Side-chain preferences of a minibinder against ribosomal protein bS20

A binder for the bacterial small ribosomal subunit protein bS20 has to fit a helical surface of mixed character. Proline, leucine, phenylalanine and alanine lie beside the long, positively charged side chains of arginine and lysine, so nonpolar surface must be covered without stranding nearby charges away from water. No binding was measured; all structures and outcomes here are computed.

Target sequence: MANSRSAEKRVKVNRQKRARNISGKSALKTIVKKYEAALANDPTSAPAHLRQAFKALDQAAAKGIIHKNTASRKKSRLSKRLAKNA

Starting binder sequence: SLVDEAVRIASNAKSEKDIEKAIKLVLRQGSPKEIYEFARRVSKMKDKRLASKTLAFAYEYAKKKGKSEEIVEHIRMYLIAVSAKLKKEEEAAQ

Backbone model:
Amino acid sequence: MANSRSAEKRVKVNRQKRARNISGKSALKTIVKKYEAALANDPTSAPAHLRQAFKALDQAAAKGIIHKNTASRKKSRLSKRLAKNA
Amino acid sequence: SLVDEAVRIASNAKSEKDIEKAIKLVLRQGSPKEIYEFARRVSKMKDKRLASKTLAFAYEYAKKKGKSEEIVEHIRMYLIAVSAKLKKEEEAAQ
């Protein structure tokens, strides 16, 4: 009985953890999409959106949703797009 | 325009005095929109060393003169962007 309830609790906890990670990664995608749209359609607002993307990437890394190295690589890629030659 | 003149001075800058002239022109007289457009156009210059230096000076000047956090952060994002591009260019040249 105790082993069966412990196994059920493990399944529930793992399902909840996966759902939070999926939701967190989806929120990151939305923020990055807004920055990319600003690059294309409203360049003067792009730096403000980049700052929001930095904040979201750092927060996601702090929560363990993504690795800190993943966040650093993404920030570098997004930044280079802002300074791309005319 | 104000932005056109400031960008021309910065892009042709031969000294720190030239850089300061461009920055003072736009940061003293320019609206936030003009300051943002200046920073954007500087970030797009082919000479990323000059762009990085110009944006670093603009960032320091904006802080010294008490410009809003929004203006200061806007310039900082372009400085970060140019610094990333410069690092990539330097790595590719090795």

The 94-residue binder meets the target mainly through its helix 5, with further contacts from helices 3 and 4. Each variant is made from, and compared with, the best design so far, called the template.

Variant 1. E69I replaces a glutamate in binder helix 5 that only grazes target R51. When it is introduced into the template, predicted binding declines sharply. No reliable pose is obtained for the variant. Isoleucine may forfeit an attraction to the arginine, although so marginal a contact does not explain the size of the loss. The template is unchanged.

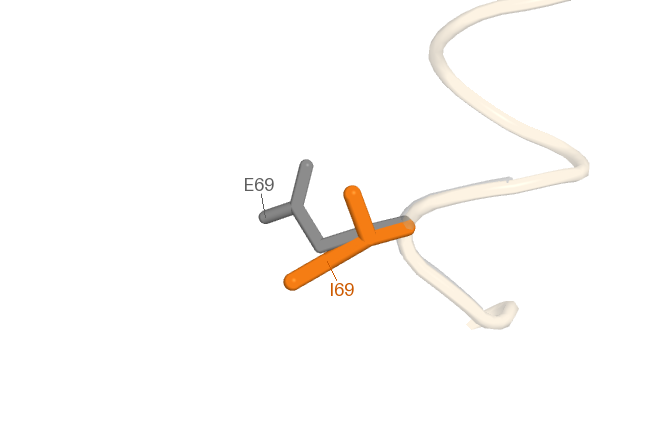
E69I laid onto the template's pose, with the old side chain gray and the new one orange; target residues, blue in close-ups, are too distant to be drawn. The close-ups each come from a single predicted structure, whose polar contacts are dashed; the description keeps to bonds found in a majority of the models.

Variant 2. E69V and A84S alter the same glutamate near target R51 and a helix 5 alanine that rests against target K80. We would expect binding to be far weaker than the template's. The binder cannot be placed with confidence. Since variant 1 also removes E69, that loss may be sufficient, but the effect of the serine is not isolated. Neither mutation is kept.

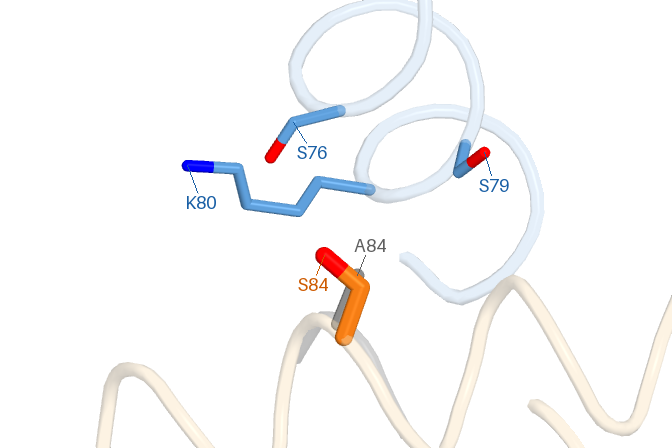
A84S laid onto the template's pose, with target S76, S79 and K80.

Variant 3. A81M lengthens a helix 5 alanine that sits against target S79, L82 and A83. Under this mutation, modelled affinity moves steeply downward, and no dependable complex emerges. The methyl group probably marks a point of close approach between the helices, with too little room for methionine. A81 stays.

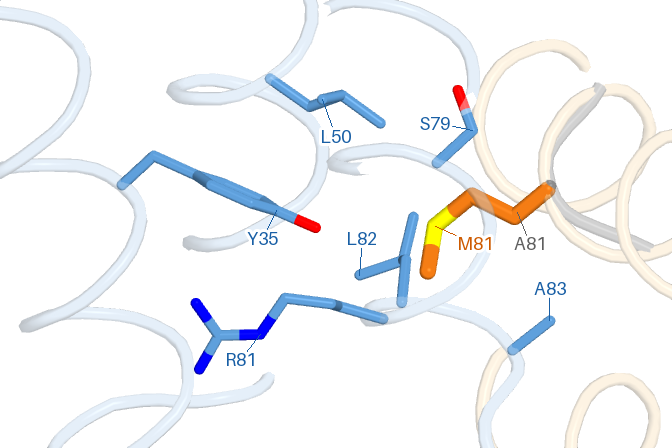
A81M laid onto the template's pose, among target Y35, L50, S79, R81, L82 and A83.

Variant 4. R40V changes a helix 3 arginine that lies against target P43. With this mutation in the template, computed binding is greatly weakened. The pose becomes uncertain. A short, β-branched valine may fail to reach the proline, and it also suits a helix less well than arginine does. R40 is retained.

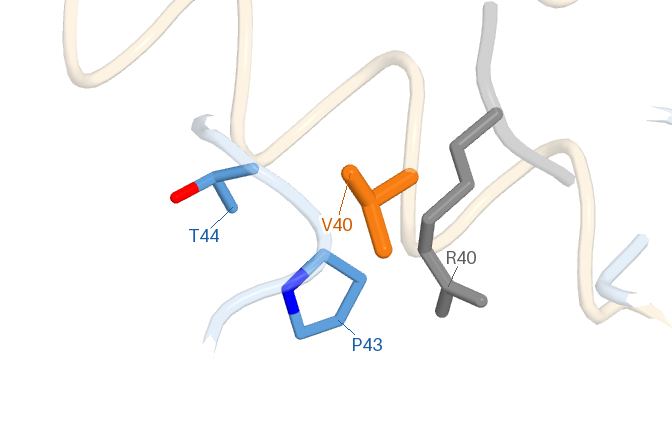
R40V with target P43 and T44.

Variant 5. M77Q replaces a helix 5 methionine in contact with target P47, L50, R51 and F54. Our calculations indicate that it strongly disfavors complex formation, leaving no trustworthy pose. Glutamine is similar in length, so the likely problem is polarity: its amide would give up water for a largely nonpolar patch that a thioether covers readily. The template keeps M77.

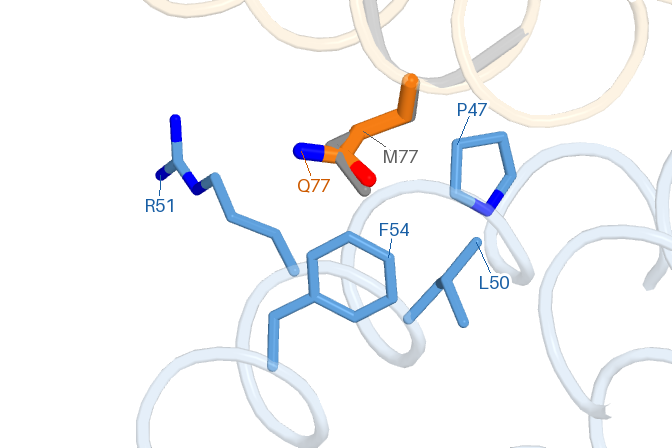
M77Q laid onto the template's pose, with target P47, L50, R51 and F54.

Variant 6. E37F and E73R replace a helix 3 glutamate that brushes target T44 and a helix 5 glutamate that lies along target R51 and forms a salt bridge with it. So edited, the binder is predicted to bind much less strongly, and its placement is unresolved. Putting a positive charge opposite R51 is a plausible cause, but the phenylalanine could also contribute. Both mutations are dropped.

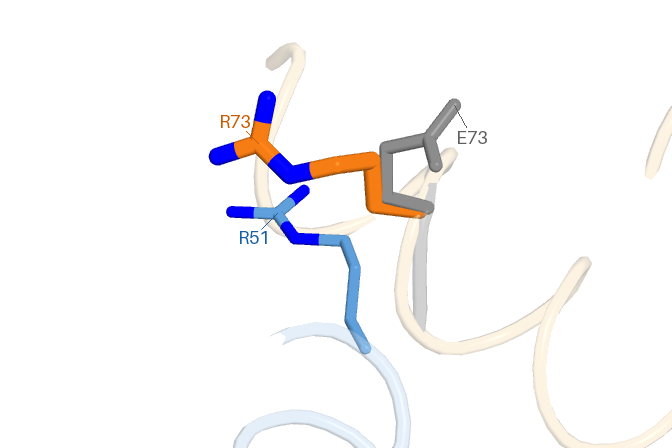
E73R laid onto the template's pose, with target R51.

Variant 7. K88E reverses the charge of a helix 5 lysine that leans on target K80. When it is introduced into the template, predicted binding improves. E88 preserves the packing and adds a salt bridge to K80. The gain probably comes from turning an encounter between like charges into an attraction. This variant becomes the template.

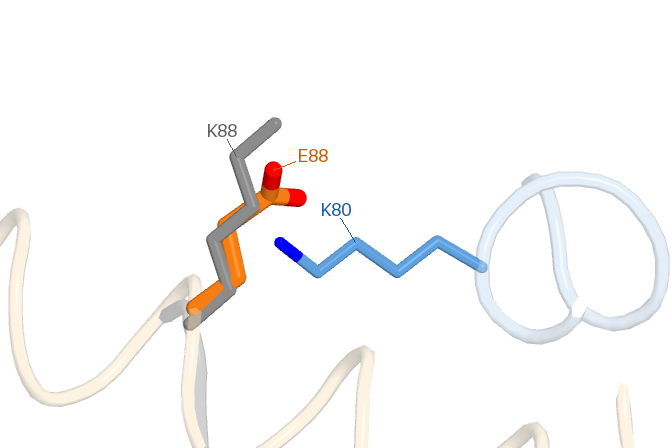
K88E with target K80.

Variant 8. K14R exchanges one basic residue for another at a binder loop position with no persistent target contact. We would expect binding on par with the template's. R14 likewise finds no lasting partner, and although binder K44 stops resting on target A86, this carries no evident cost. A conservative change outside the interface presumably matters little. The template keeps K14.

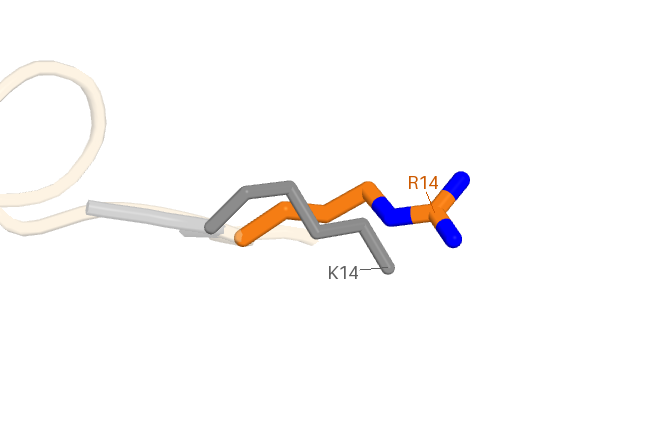
K14R, with no target residue near enough to be drawn.

Variant 9. E69D and Y78S shorten two helix 5 residues: E69, which in this template forms a salt bridge with target R51, and Y78, which contacts target P47 and L82. Under these mutations, computed affinity falls steeply, and no credible pose remains. Serine cannot fill the space of an aromatic ring, and aspartate may reach R51 poorly; either could be responsible. Neither is carried forward.

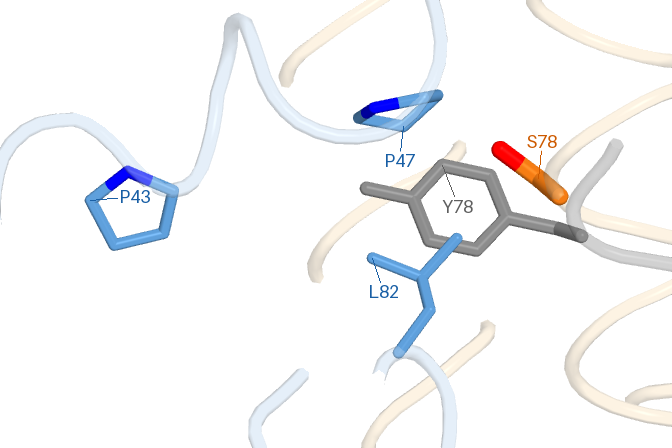
Y78S with target P43, P47 and L82.

Variant 10. I80F and V82I enlarge two nonpolar residues of helix 5, the first lying against target F54 and the second just skimming target A83. With both in the template, modelled binding is weakened. F80 touches F54 and also target S79, while I82 remains marginal. Elsewhere, binder E69 gains packing against target R51, and binder K48 loses its hydrogen bond to the A83 backbone. The added bulk may alter how the binder sits, though neither mutation is tested alone. Both are discarded.

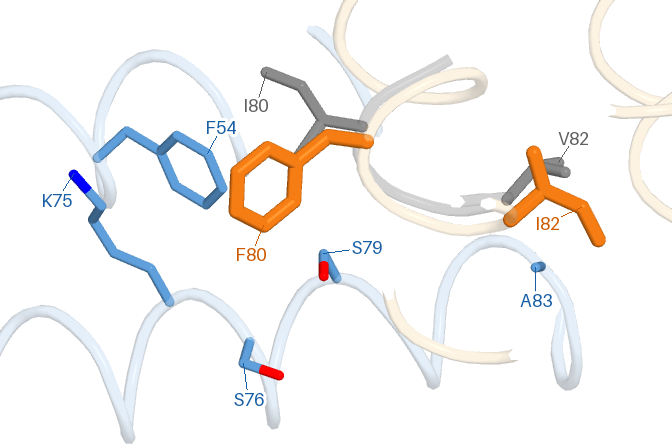
I80F and V82I with target F54, K75, S76, S79 and A83.

Variant 11. S43M replaces a helix 3 serine that scarcely reaches target L82 and A83. Our calculations indicate that it favors complex formation. M43 packs against both residues, suggesting that the longer, nonpolar side chain fills space the serine left open. Binder K44 gains a hydrogen bond to the backbone of target A86, while binder K48 loses its bond to the A83 backbone and binder A81 its packing with target S79. The variant becomes the template, now carrying K88E and S43M.

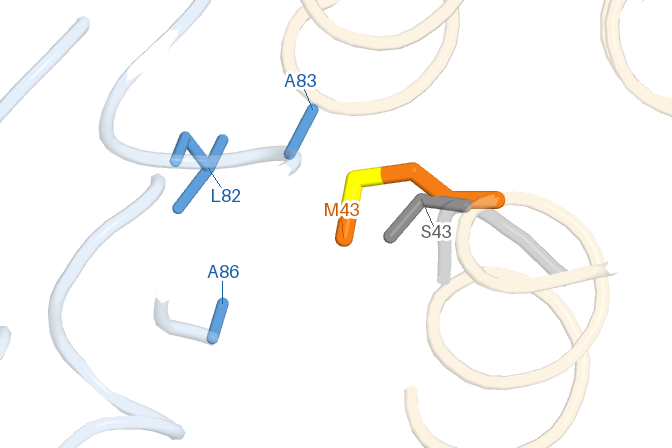
S43M with target L82, A83 and A86.

Variant 12. E73D removes a methylene from the helix 5 glutamate that both packs and pairs its charge with target R51. Edited in this way, the binder is expected to bind less strongly. D73 keeps the packing and the salt bridge, so the contacts do not explain the result. The lower helix propensity of aspartate is one possible cause. E73 stays.

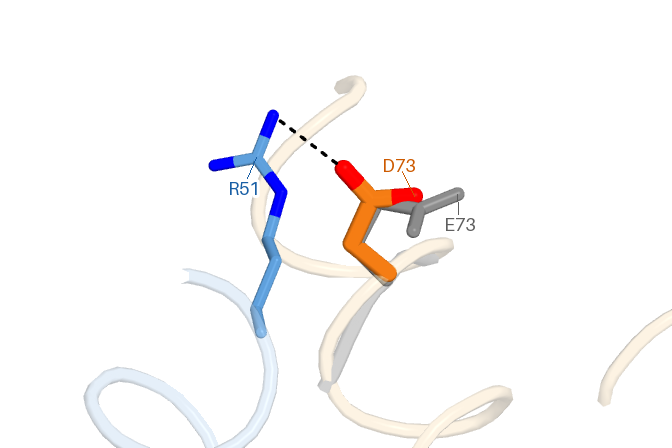
E73D with target R51.

Variant 13. K44L and A81Q replace a helix 3 lysine hydrogen-bonded to the backbone of target K84 and A86, and the helix 5 alanine set against target L82 and A83. When they enter the template, predicted binding declines severely, with no well-defined complex. A leucine side chain cannot donate hydrogen bonds, and glutamine may crowd position 81 as methionine seems to in variant 3. Their shares cannot be separated, and neither is kept.

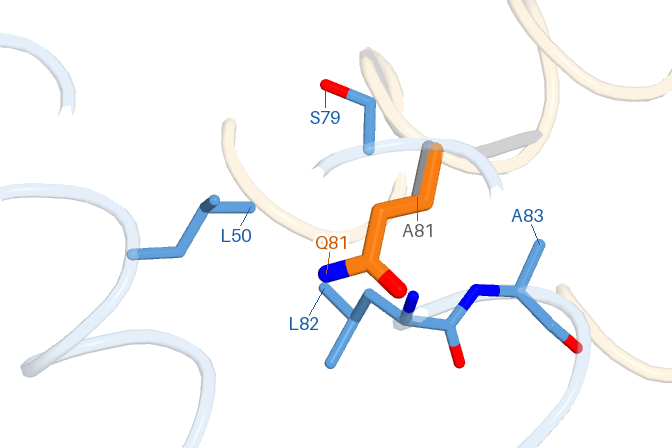
A81Q laid onto the template's pose, with target L50, S79, L82 and A83.

Variant 14. I80V and K85V place valines in helix 5, where I80 contacts target F54 and K85 contacts target A83. We would expect binding to be stronger than the template's. V80 still meets F54, and V85 lies against both A83 and target K80. Binder K44 adds a hydrogen bond to the A83 backbone, and binder E88 a salt bridge to target K84. Removing a positive charge near the target's lysines may help, as may trimming position 80, but the gain can be assigned only to the pair. Both mutations pass into the template.

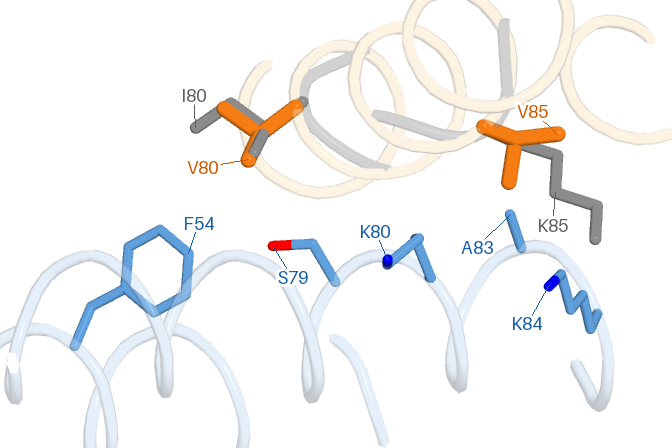
K85V and I80V with target F54, S79, K80, A83 and K84.

Variant 15. V85Q and E88Y change the helix 5 valine that rests on target K80 and A83, and the glutamate that forms salt bridges with target K80 and K84. Under these mutations, modelled affinity drops a long way, and the binder has no reliable placement. Tyrosine cannot sustain the ion pairs, and glutamine makes a nonpolar contact polar, so both could be costly. The template is unchanged.

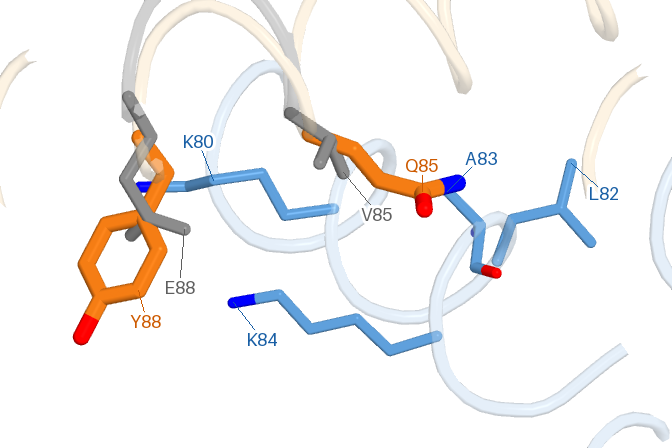
E88Y and V85Q laid onto the template's pose, with target K80, L82, A83 and K84.

Variant 16. A84E puts an acid at a helix 5 position now only in glancing contact with target S76, S79 and K80. With it in the template, computed binding is left essentially unchanged. E84 packs against these residues and hydrogen-bonds to S76. The costs of partly dehydrating a carboxylate and ordering a flexible side chain may offset the new contacts. The template keeps A84.

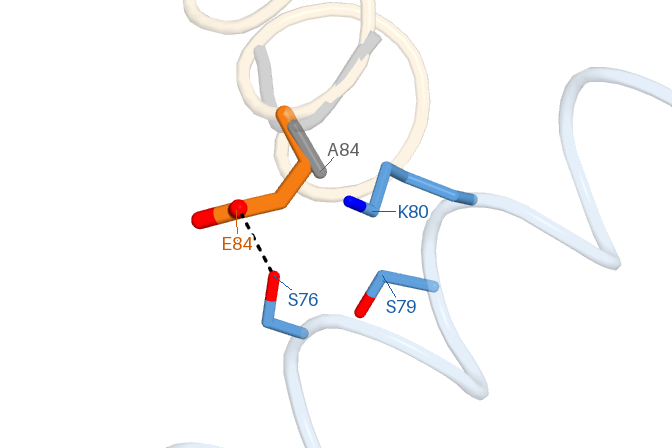
A84E with target S76, S79 and K80.

Variant 17. V85W substitutes a large aromatic residue for the helix 5 valine lying against target K80 and A83. Our calculations indicate that it disfavors complex formation. W85 retains A83 but contacts target K84 in place of K80, and binder K44 loses its hydrogen bonds to the backbone of A83 and K84. The indole probably takes up too much room and disturbs the fit around the target's C-terminus. V85 is retained.

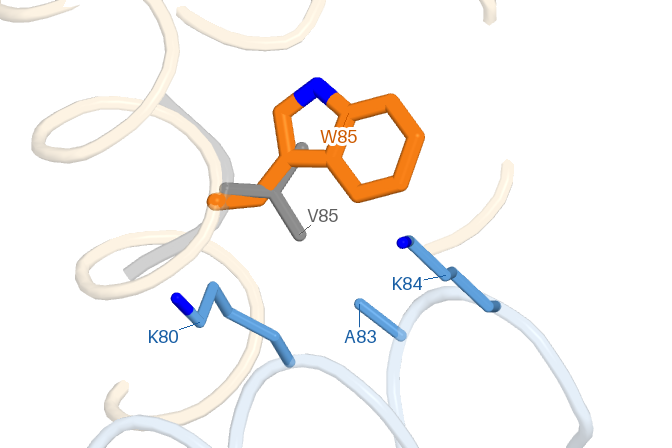
V85W with target K80, A83 and K84.

Variant 18. E88Y, here on its own, replaces the helix 5 glutamate that lies along target K80 and pairs with the charges of K80 and K84. So edited, the binder is predicted to bind far less strongly. The pose shifts, bringing Y88 against target S72, R73 and S76. Binder R40 now meets target A83, binder M43 meets target S79, and binder R76 comes close to the like-charged target R51. Binder K44 loses its hydrogen bonds to the backbone of A83 and K84, and binder E69 its salt bridge to R51. The carboxylate of E88 thus appears to help hold the binder in register, and it is kept.

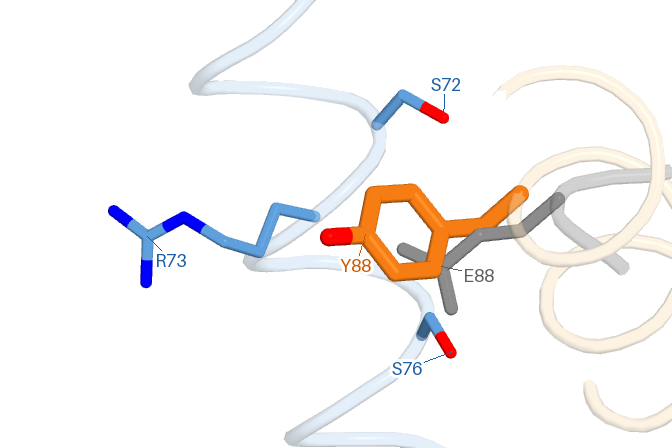
E88Y with the template binder laid onto the new pose, showing target S72, R73 and S76.

The best design overall is variant 14, which carries S43M, I80V, K85V and K88E. It ranks far above the starting design in predicted binding, and its interface is modelled with confidence.

Final binder sequence: SLVDEAVRIASNAKSEKDIEKAIKLVLRQGSPKEIYEFARRVMKMKDKRLASKTLAFAYEYAKKKGKSEEIVEHIRMYLVAVSAVLKEEEEAAQ

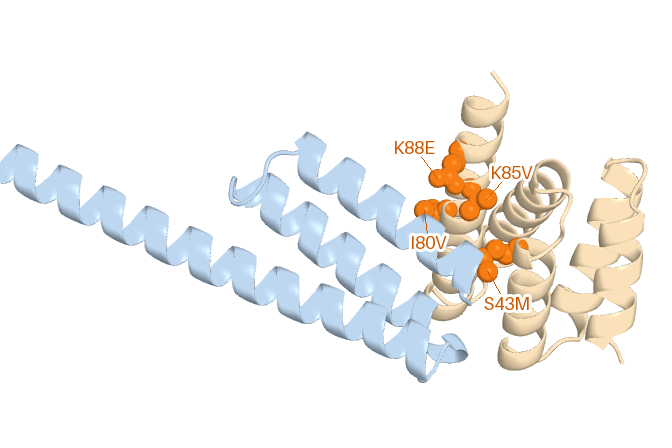
The final complex, with the target pale blue, the binder pale orange and the side chains that differ from the start as orange spheres.

The predictions favor a nonpolar center with closely matched side-chain sizes. On binder helix 5, M77 covers target P47, L50 and R51, Y78 spans target P47 and L82, and a small alanine at 81 fits against target L82 and A83. Methionine at 43 reaches that same patch from helix 3. Compact valines at 80 and 85, favored as a pair, meet target F54 and target K80 and A83, respectively.

Around this center, the predictions favor glutamates opposite the target's positive charges: binder E69 and E73 beside target R51, and binder E88 beside target K80 and K84. Long basic residues still have a place on helix 3, where K44 hydrogen-bonds to the target's C-terminal backbone and R40 rests on target A86.

The same predictions advise against a polar amide at binder position 77, added bulk at 81, a large aromatic at 85, valine at 40, shortening the acid at 73, and removing the acid at 69 or 88. Serine at 78, phenylalanine at 80, leucine at 44 and arginine at 73 are also suspect, although each appears only alongside another mutation. Arginine at 14 and glutamate at 84 are tolerated but bring no predicted benefit.